Student: This site looks chemically mixed. Helices offer oily Leu32, Ile35 and Val39 beside acidic Glu28 and Glu43, while strands offer Lys60, Val62, Val72, two glycines and Asp75. How can one binder satisfy both greasy and charged neighbors?

Tutor: That is the problem to solve. The target is a protein-glutamate O-methyltransferase from an unclassified Hydrogenobaculum, perhaps only one domain of it, and the binder is a nanobody. All structures and outcomes here are computed, not measured in a laboratory.

Student: Here are the starting sequences, numbered straight along each chain rather than by an antibody scheme.
Target: MIGIGSGFPILSKSDKPTSQRSIQTQQEINQLKSIDQDVRAHEMAHKIAGGDLTGPVNYKYVVGPNGKKYAVGGDVSIDVSSGPTPQATIKKMERVIKAALAPVDPSAQDRAVAAQAQQQLNQAQMELSQEGSNVSIYA
Starting nanobody: QVQLQESGGGLVQAGGSLRLSCKASGITISSYMMTWYRQAPGKERELVALILPNGFTVTVDSVKGRFTISRDNVQNTVYLEMNNLKPEDTAVYYCNAELRFSPIEYWGQGTQVTVSS
The first step combines Glu98→Lys + Phe101→Thr + Ser102→Phe, all in CDR3. Before the change, Glu98 forms a salt bridge with target Lys60, Phe101 packs against target Val39, His42 and Ser107, and Ser102 rests on target Gln109. What happens?

Tutor: The triple variant scores far below the starting design, which stays the best. The model finds no reliable placement for it, so its new contacts can't be read. Lys98 would put positive charge near positive Lys60, a likely problem, but the three substitutions can't be separated.

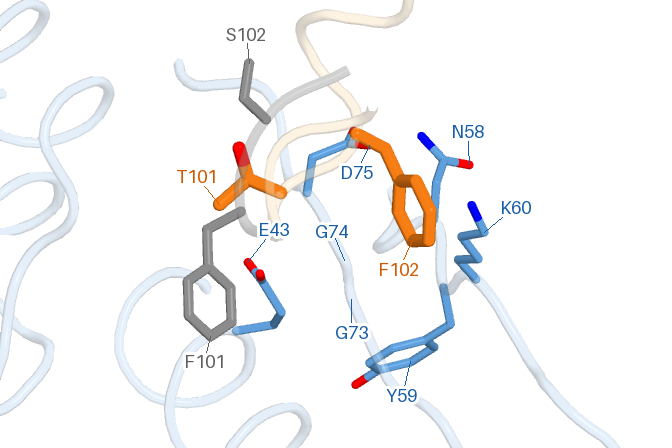
Close-up of Phe101→Thr and Ser102→Phe laid onto the earlier pose, old side chains gray, new ones orange, and target residues Glu43, Asn58, Tyr59, Lys60, Gly73, Gly74 and Asp75 blue. These views use one predicted model apiece and draw its polar contacts as dashes; some don't hold up in repeat predictions, and the text doesn't count them.

Student: What about Ser102→Gly alone, given that Ser102 sits on target Gln109?

Tutor: This substitution is predicted to stabilize the complex, and it becomes the best design so far. Gly102 gives up Gln109, but its backbone now hydrogen-bonds to the backbone of target Gly74. Lacking a side chain, glycine may let the two backbones approach more easily.

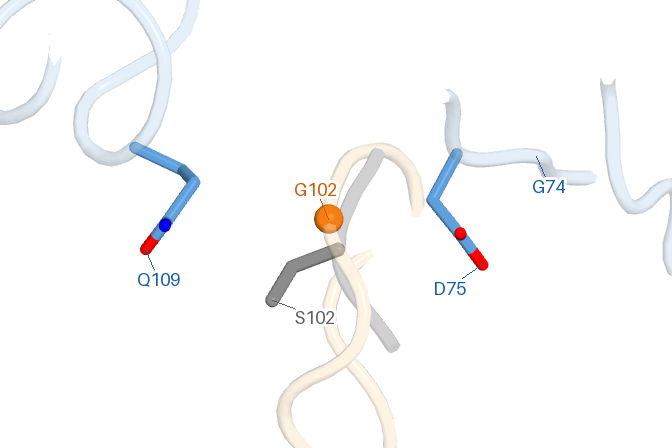
Close-up of Ser102→Gly with target residues Gly74, Asp75 and Gln109.

Student: Keeping Gly102, the next step is Arg100→Gln + Phe101→His + Pro103→Gly. The Arg100 side chain hydrogen-bonds to the backbone of target Val72, and its own backbone pairs with that of Gly74. Phe101 packs on Val39 and His42, and Pro103 on Asp75.

Tutor: Together they score above the best design so far, so all three are carried forward. Gln100 preserves both of arginine's hydrogen bonds. His101 still packs on Val39 and His42, while its side chain gains a hydrogen bond to target Glu43 and its backbone one to Ser107. Gly103 only grazes Gly74 and Asp75. The polar histidine plausibly suits acidic Glu43 better than phenylalanine does, though the gain belongs to the set.

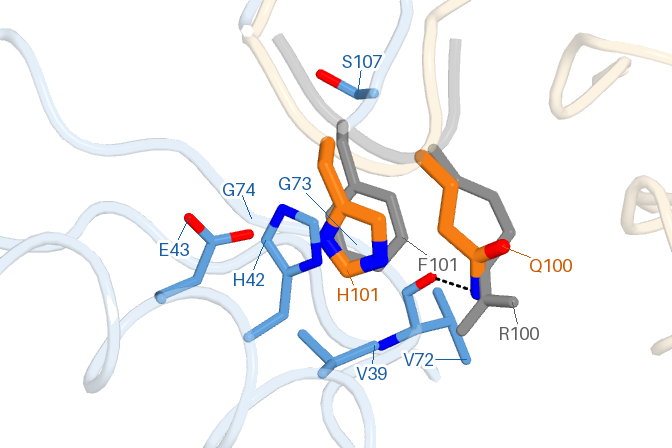
Close-up of Phe101→His and Arg100→Gln with target residues Val39, His42, Glu43, Val72, Gly73, Gly74 and Ser107.

Student: Now Gly102→Asn, where Gly102 holds that backbone hydrogen bond with target Gly74?

Tutor: It scores below the best design so far, which is kept. Yet Asn102 retains the backbone bond and adds packing on target Gln109. The contacts alone don't explain the loss.

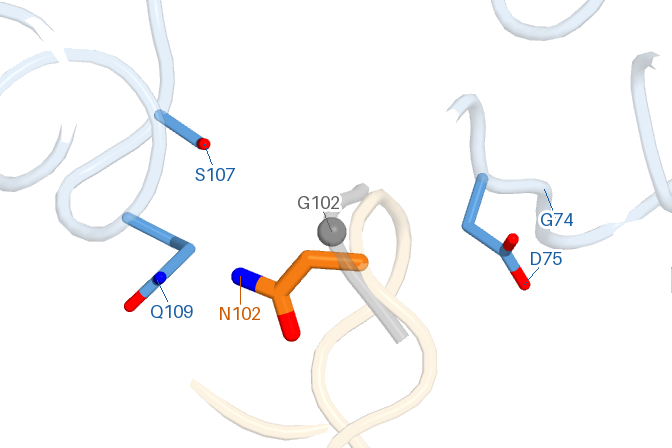
Close-up of Gly102→Asn with target residues Gly74, Asp75, Ser107 and Gln109.

Student: In CDR1, Thr35 has only a light contact with target Lys60. What does Thr35→Ile do?

Tutor: Very little: it scores about level with the best design so far, which remains unchanged. The binder's new Ile35 packs on Lys60, and Glu98 packs there too. This extra contact with the lysine's chain appears to add no clear benefit.

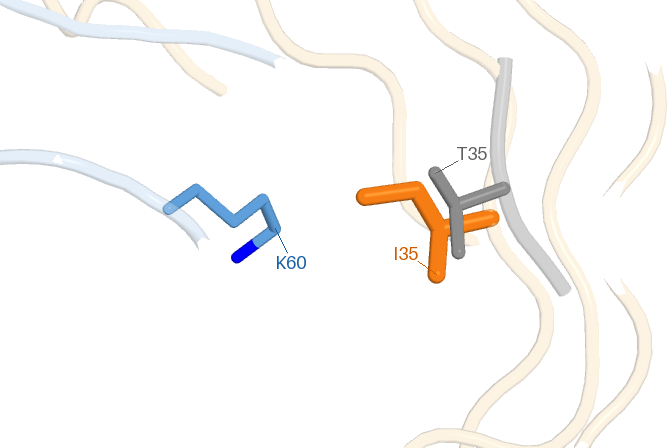
Close-up of Thr35→Ile with target residue Lys60.

Student: Moving to CDR2, Leu52 packs on target Ile35. How does Leu52→Asn fare?

Tutor: The substitution is predicted to destabilize the complex by a large margin, so Leu52 stays. No dependable pose emerges to show what Asn52 touches. A polar side chain is probably a poor partner for greasy Ile35.

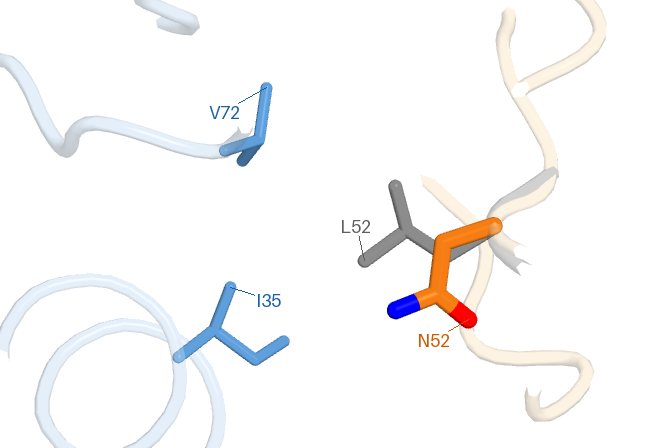
Close-up of Leu52→Asn laid onto the earlier pose, with target residues Ile35 and Val72.

Student: Phe56, also in CDR2, packs across target Gln31, Leu32 and Ile35. What about Phe56→Lys?

Tutor: It falls far below the best design so far, and Phe56 is retained. Lys56 keeps only the packing on Ile35, although the binder's Val58 picks up Leu32. Swapping an aromatic ring for a charged chain likely costs too much nonpolar contact.

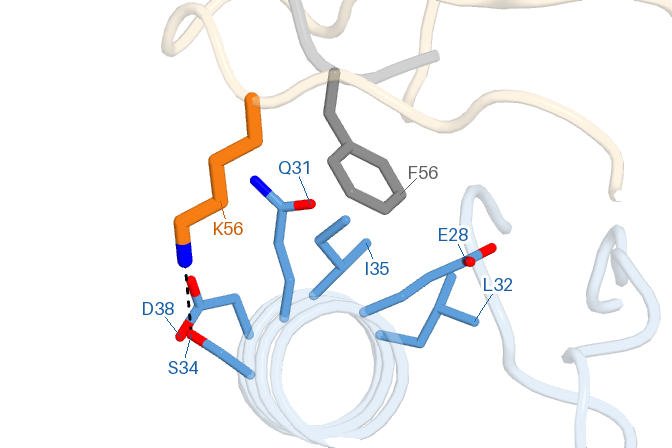
Close-up of Phe56→Lys with target residues Glu28, Gln31, Leu32, Ser34, Ile35 and Asp38.

Student: And Glu98→Trp, replacing the partner in the salt bridge with target Lys60?

Tutor: That scores below the best design so far, and Glu98 stays. Trp98 packs on Lys60, Gly73 and Gly74, but the salt bridge is gone and Val58 loses its packing on target Val62. The added surface apparently doesn't make up for the missing negative charge.

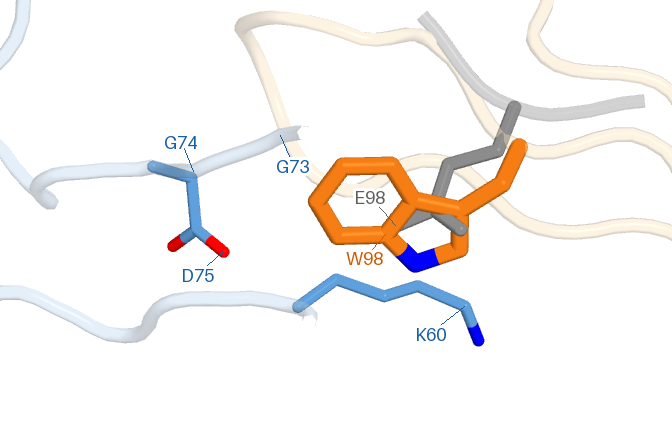
Close-up of Glu98→Trp with target residues Lys60, Gly73, Gly74 and Asp75.

Student: Another triple is Leu50→Ala + Val58→Pro + Gly103→Ser. Leu50 lightly touches target Val62 and Val72, Val58 packs on Val62, and Gly103 grazes Gly74 and Asp75.

Tutor: The combination is predicted to destabilize the complex strongly, leaving the best design as it was. Its placement is too uncertain to list contacts. Alanine offers less nonpolar surface and proline restricts the backbone, so either could contribute, but nothing here assigns the blame.

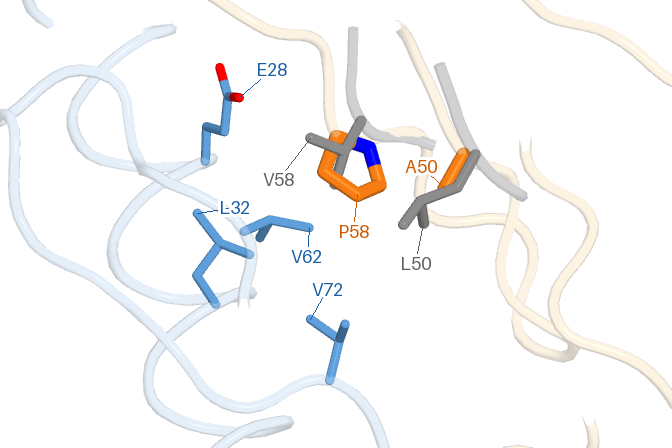
Close-up of Val58→Pro and Leu50→Ala with target residues Glu28, Leu32, Val62 and Val72.

Student: Returning to Phe56 and its packing on Gln31, Leu32 and Ile35, what does Phe56→Ser do?

Tutor: Here too the score drops far below the best design so far, and phenylalanine remains. Ser56 makes only slight contact with target Gln31 and Ile35. It is probably too small and polar to replace the ring.

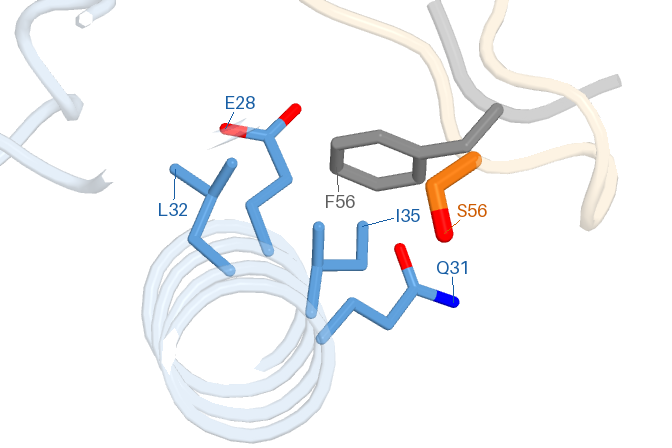
Close-up of Phe56→Ser with target residues Glu28, Gln31, Leu32 and Ile35.

Student: Could an acid work at position 52, with Leu52→Glu replacing the packing on target Ile35?

Tutor: The prediction is a large loss against the best design so far, so leucine is kept. The model doesn't settle on a pose, and the new contacts are unknown. Placing a negative charge against a nonpolar residue is the likely difficulty.

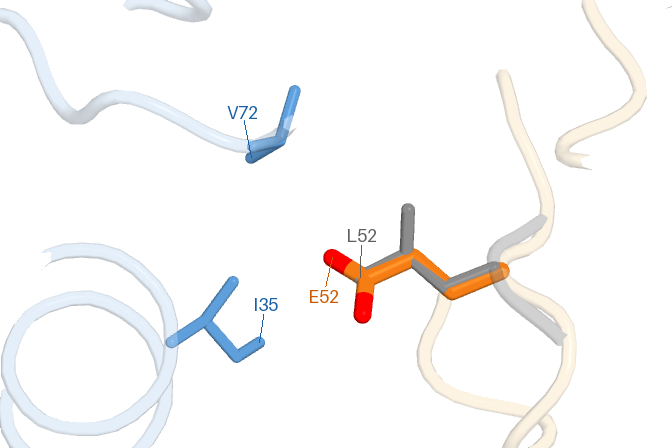
Close-up of Leu52→Glu laid onto the earlier pose, with target residues Ile35 and Val72.

Student: Leu99 in CDR3 packs on target Gln109. What follows from Leu99→Gly?

Tutor: The variant scores above the best design so far and takes its place. Gly99 has no lasting target contact of its own. His101 gains packing on target Ser107, while Met33 loses Val72. Perhaps the smaller, more flexible residue lets the loop settle better, but the contacts don't prove it.

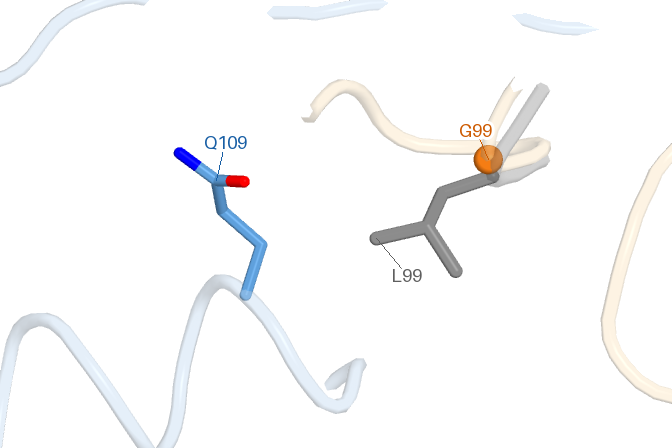
Close-up of Leu99→Gly with target residue Gln109.

Student: With Gly99 in place, Leu52 packs on both Ile35 and Val72 of the target. Now try Leu52→Tyr.

Tutor: It is predicted to destabilize the complex by a wide margin, so Leu52 stays. Tyr52 keeps both packing contacts, and its side chain hydrogen-bonds to the backbone of Val72, where Met33 also packs. However, Gln100 loses its own hydrogen bond to that backbone, and His101 loses Ser107. The bulkier ring may be crowding out neighboring contacts.

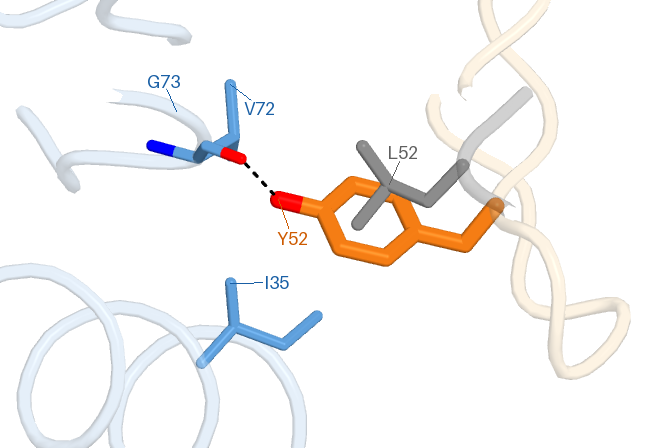
Close-up of Leu52→Tyr with target residues Ile35, Val72 and Gly73.

Student: Next, Leu50→Tyr + Leu52→His + Gly102→Asn. Leu50 brushes target Val62 and Val72, Leu52 packs on Ile35 and Val72, and Gly102 has its backbone bond to Gly74.

Tutor: This set lands far below the best design so far, which is unchanged. Tyr50 packs on Val62 and Val72, but His52 keeps only Ile35, and Asn102 trades the Gly74 bond for packing on Gln109. Met33 gains Val72 and Gly73, and Glu98 packs on Lys60. Meanwhile, Tyr37 loses its hydrogen bond to Lys60, Val58 loses Val62, and His101 loses Ser107. These losses may outweigh the gains, but no single substitution can be blamed.

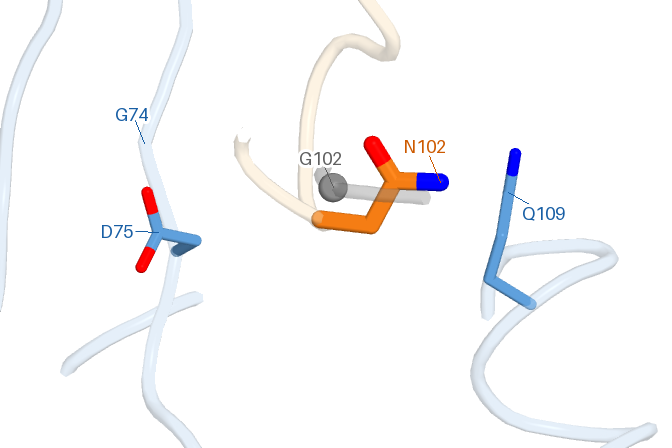
Close-up of Gly102→Asn with target residues Gly74, Asp75 and Gln109.

Student: What about Glu98→Arg, again at the salt bridge with target Lys60?

Tutor: The score falls far below the best design so far, and Glu98 remains. No trustworthy pose is available. Arginine would set positive charge against positive Lys60, so repulsion is a reasonable inference.

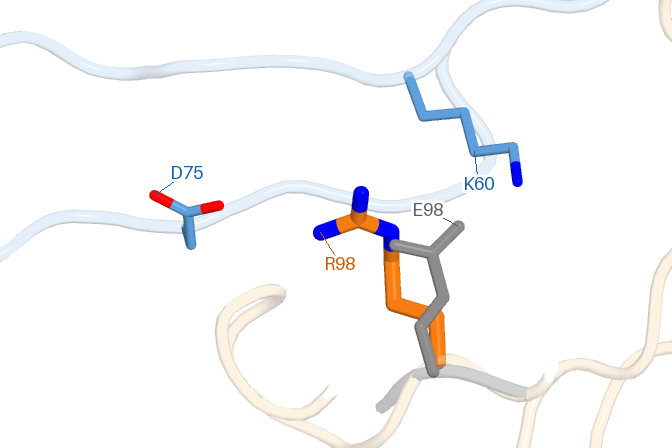
Close-up of Glu98→Arg laid onto the earlier pose, with target residues Lys60 and Asp75.

Student: Gly103 now just skims target Gln109. Does Gly103→Gln help?

Tutor: No, it is predicted to destabilize the complex strongly, so glycine stays. Gln103 does gain a hydrogen bond to Asp75 and packs on it, but His101 loses its packing on Ser107. The larger side chain may disturb the loop.

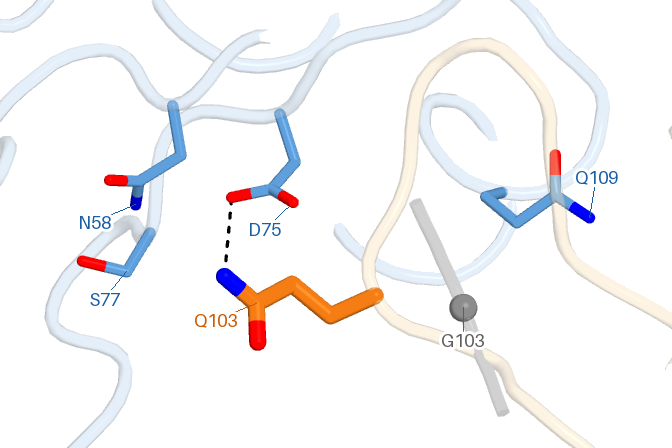
Close-up of Gly103→Gln with target residues Asn58, Asp75, Ser77 and Gln109.

Student: And Leu50→Arg, where leucine has light contact with target Val62 and Val72?

Tutor: It scores below the best design so far, which is retained. The pose shifts, and Arg50 finds no stable target contact. Glu98 packs on Lys60, but Tyr37 loses its hydrogen bond there. A charged side chain probably fits poorly beside the two valines.

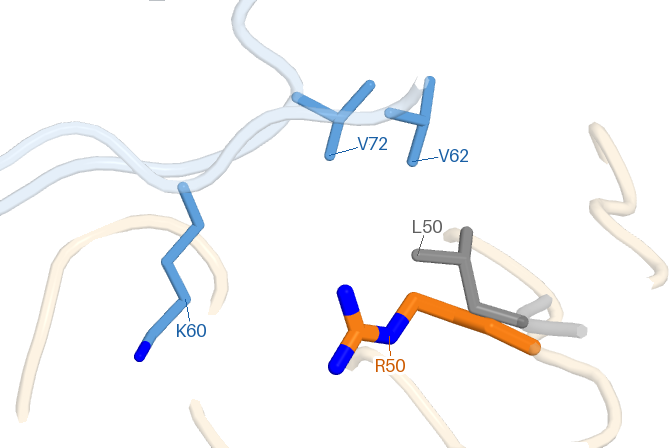
Close-up of Leu50→Arg with target residues Lys60, Val62 and Val72.

Student: How about Gly102→Asp, given glycine's backbone bond to target Gly74?

Tutor: This one also scores below the best design so far, so Gly102 is kept. Asp102 packs on Gln109 but loses the bond to Gly74. Met33 gains Val72 and Gly73, while His101 loses Ser107. Losing the backbone pairing is a plausible cost.

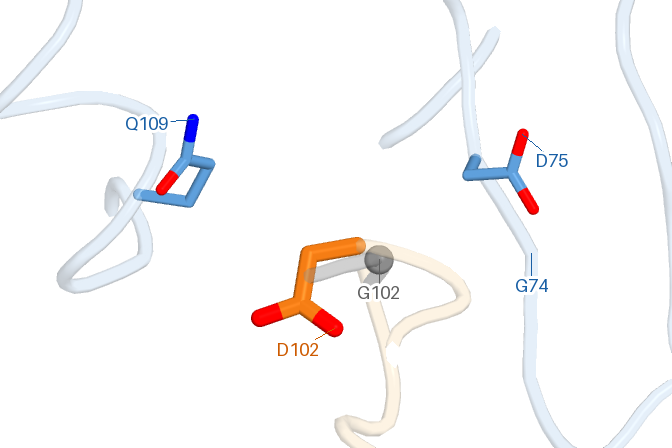
Close-up of Gly102→Asp with target residues Gly74, Asp75 and Gln109.

Student: Which design stands as the overall best, and what has changed from the start?

Tutor: It is the one carrying Leu99→Gly + Arg100→Gln + Phe101→His + Ser102→Gly + Pro103→Gly, and it scores far above the starting design.
Best design: QVQLQESGGGLVQAGGSLRLSCKASGITISSYMMTWYRQAPGKERELVALILPNGFTVTVDSVKGRFTISRDNVQNTVYLEMNNLKPEDTAVYYCNAEGQHGGIEYWGQGTQVTVSS

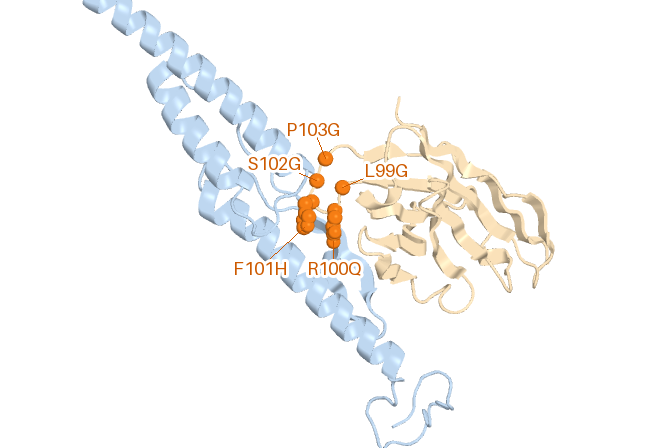
The whole final complex, with the target pale blue, the binder pale orange, and the side chains that differ from the start shown as orange spheres.

Student: So what does this target want from a binder?

Tutor: The predictions favor matching each patch with its own chemistry. Against the oily helix surface, keep leucine at 52 and phenylalanine at 56. Asn, Glu and Tyr at 52 each cost a great deal, as do Lys and Ser at 56. Near Val62 and Val72, Leu50 is favored over arginine, while the evidence against Ala50, Tyr50 and Pro58 comes only from combinations.

Opposite Lys60, position 98 wants a negative charge: arginine is much worse and tryptophan worse, and lysine appears only in a losing set. Position 35 is more tolerant, since threonine and isoleucine score alike.

Along Gly74, glycine at 102 is favored over Ser, Asn and Asp. Glycine also beats leucine at 99, and glutamine at 103 is harmful. Gln100 and His101 make fitting polar contacts with Val72's backbone and Glu43, but they arrived together with Gly103, so their separate worth is unknown. Lys64 forms a salt bridge with target Glu28 that was never tested by substitution.

Above all, avoid judging a substitution by its new contacts alone. Tyr52 and Gln103 both gain hydrogen bonds, yet both are predicted to weaken the complex.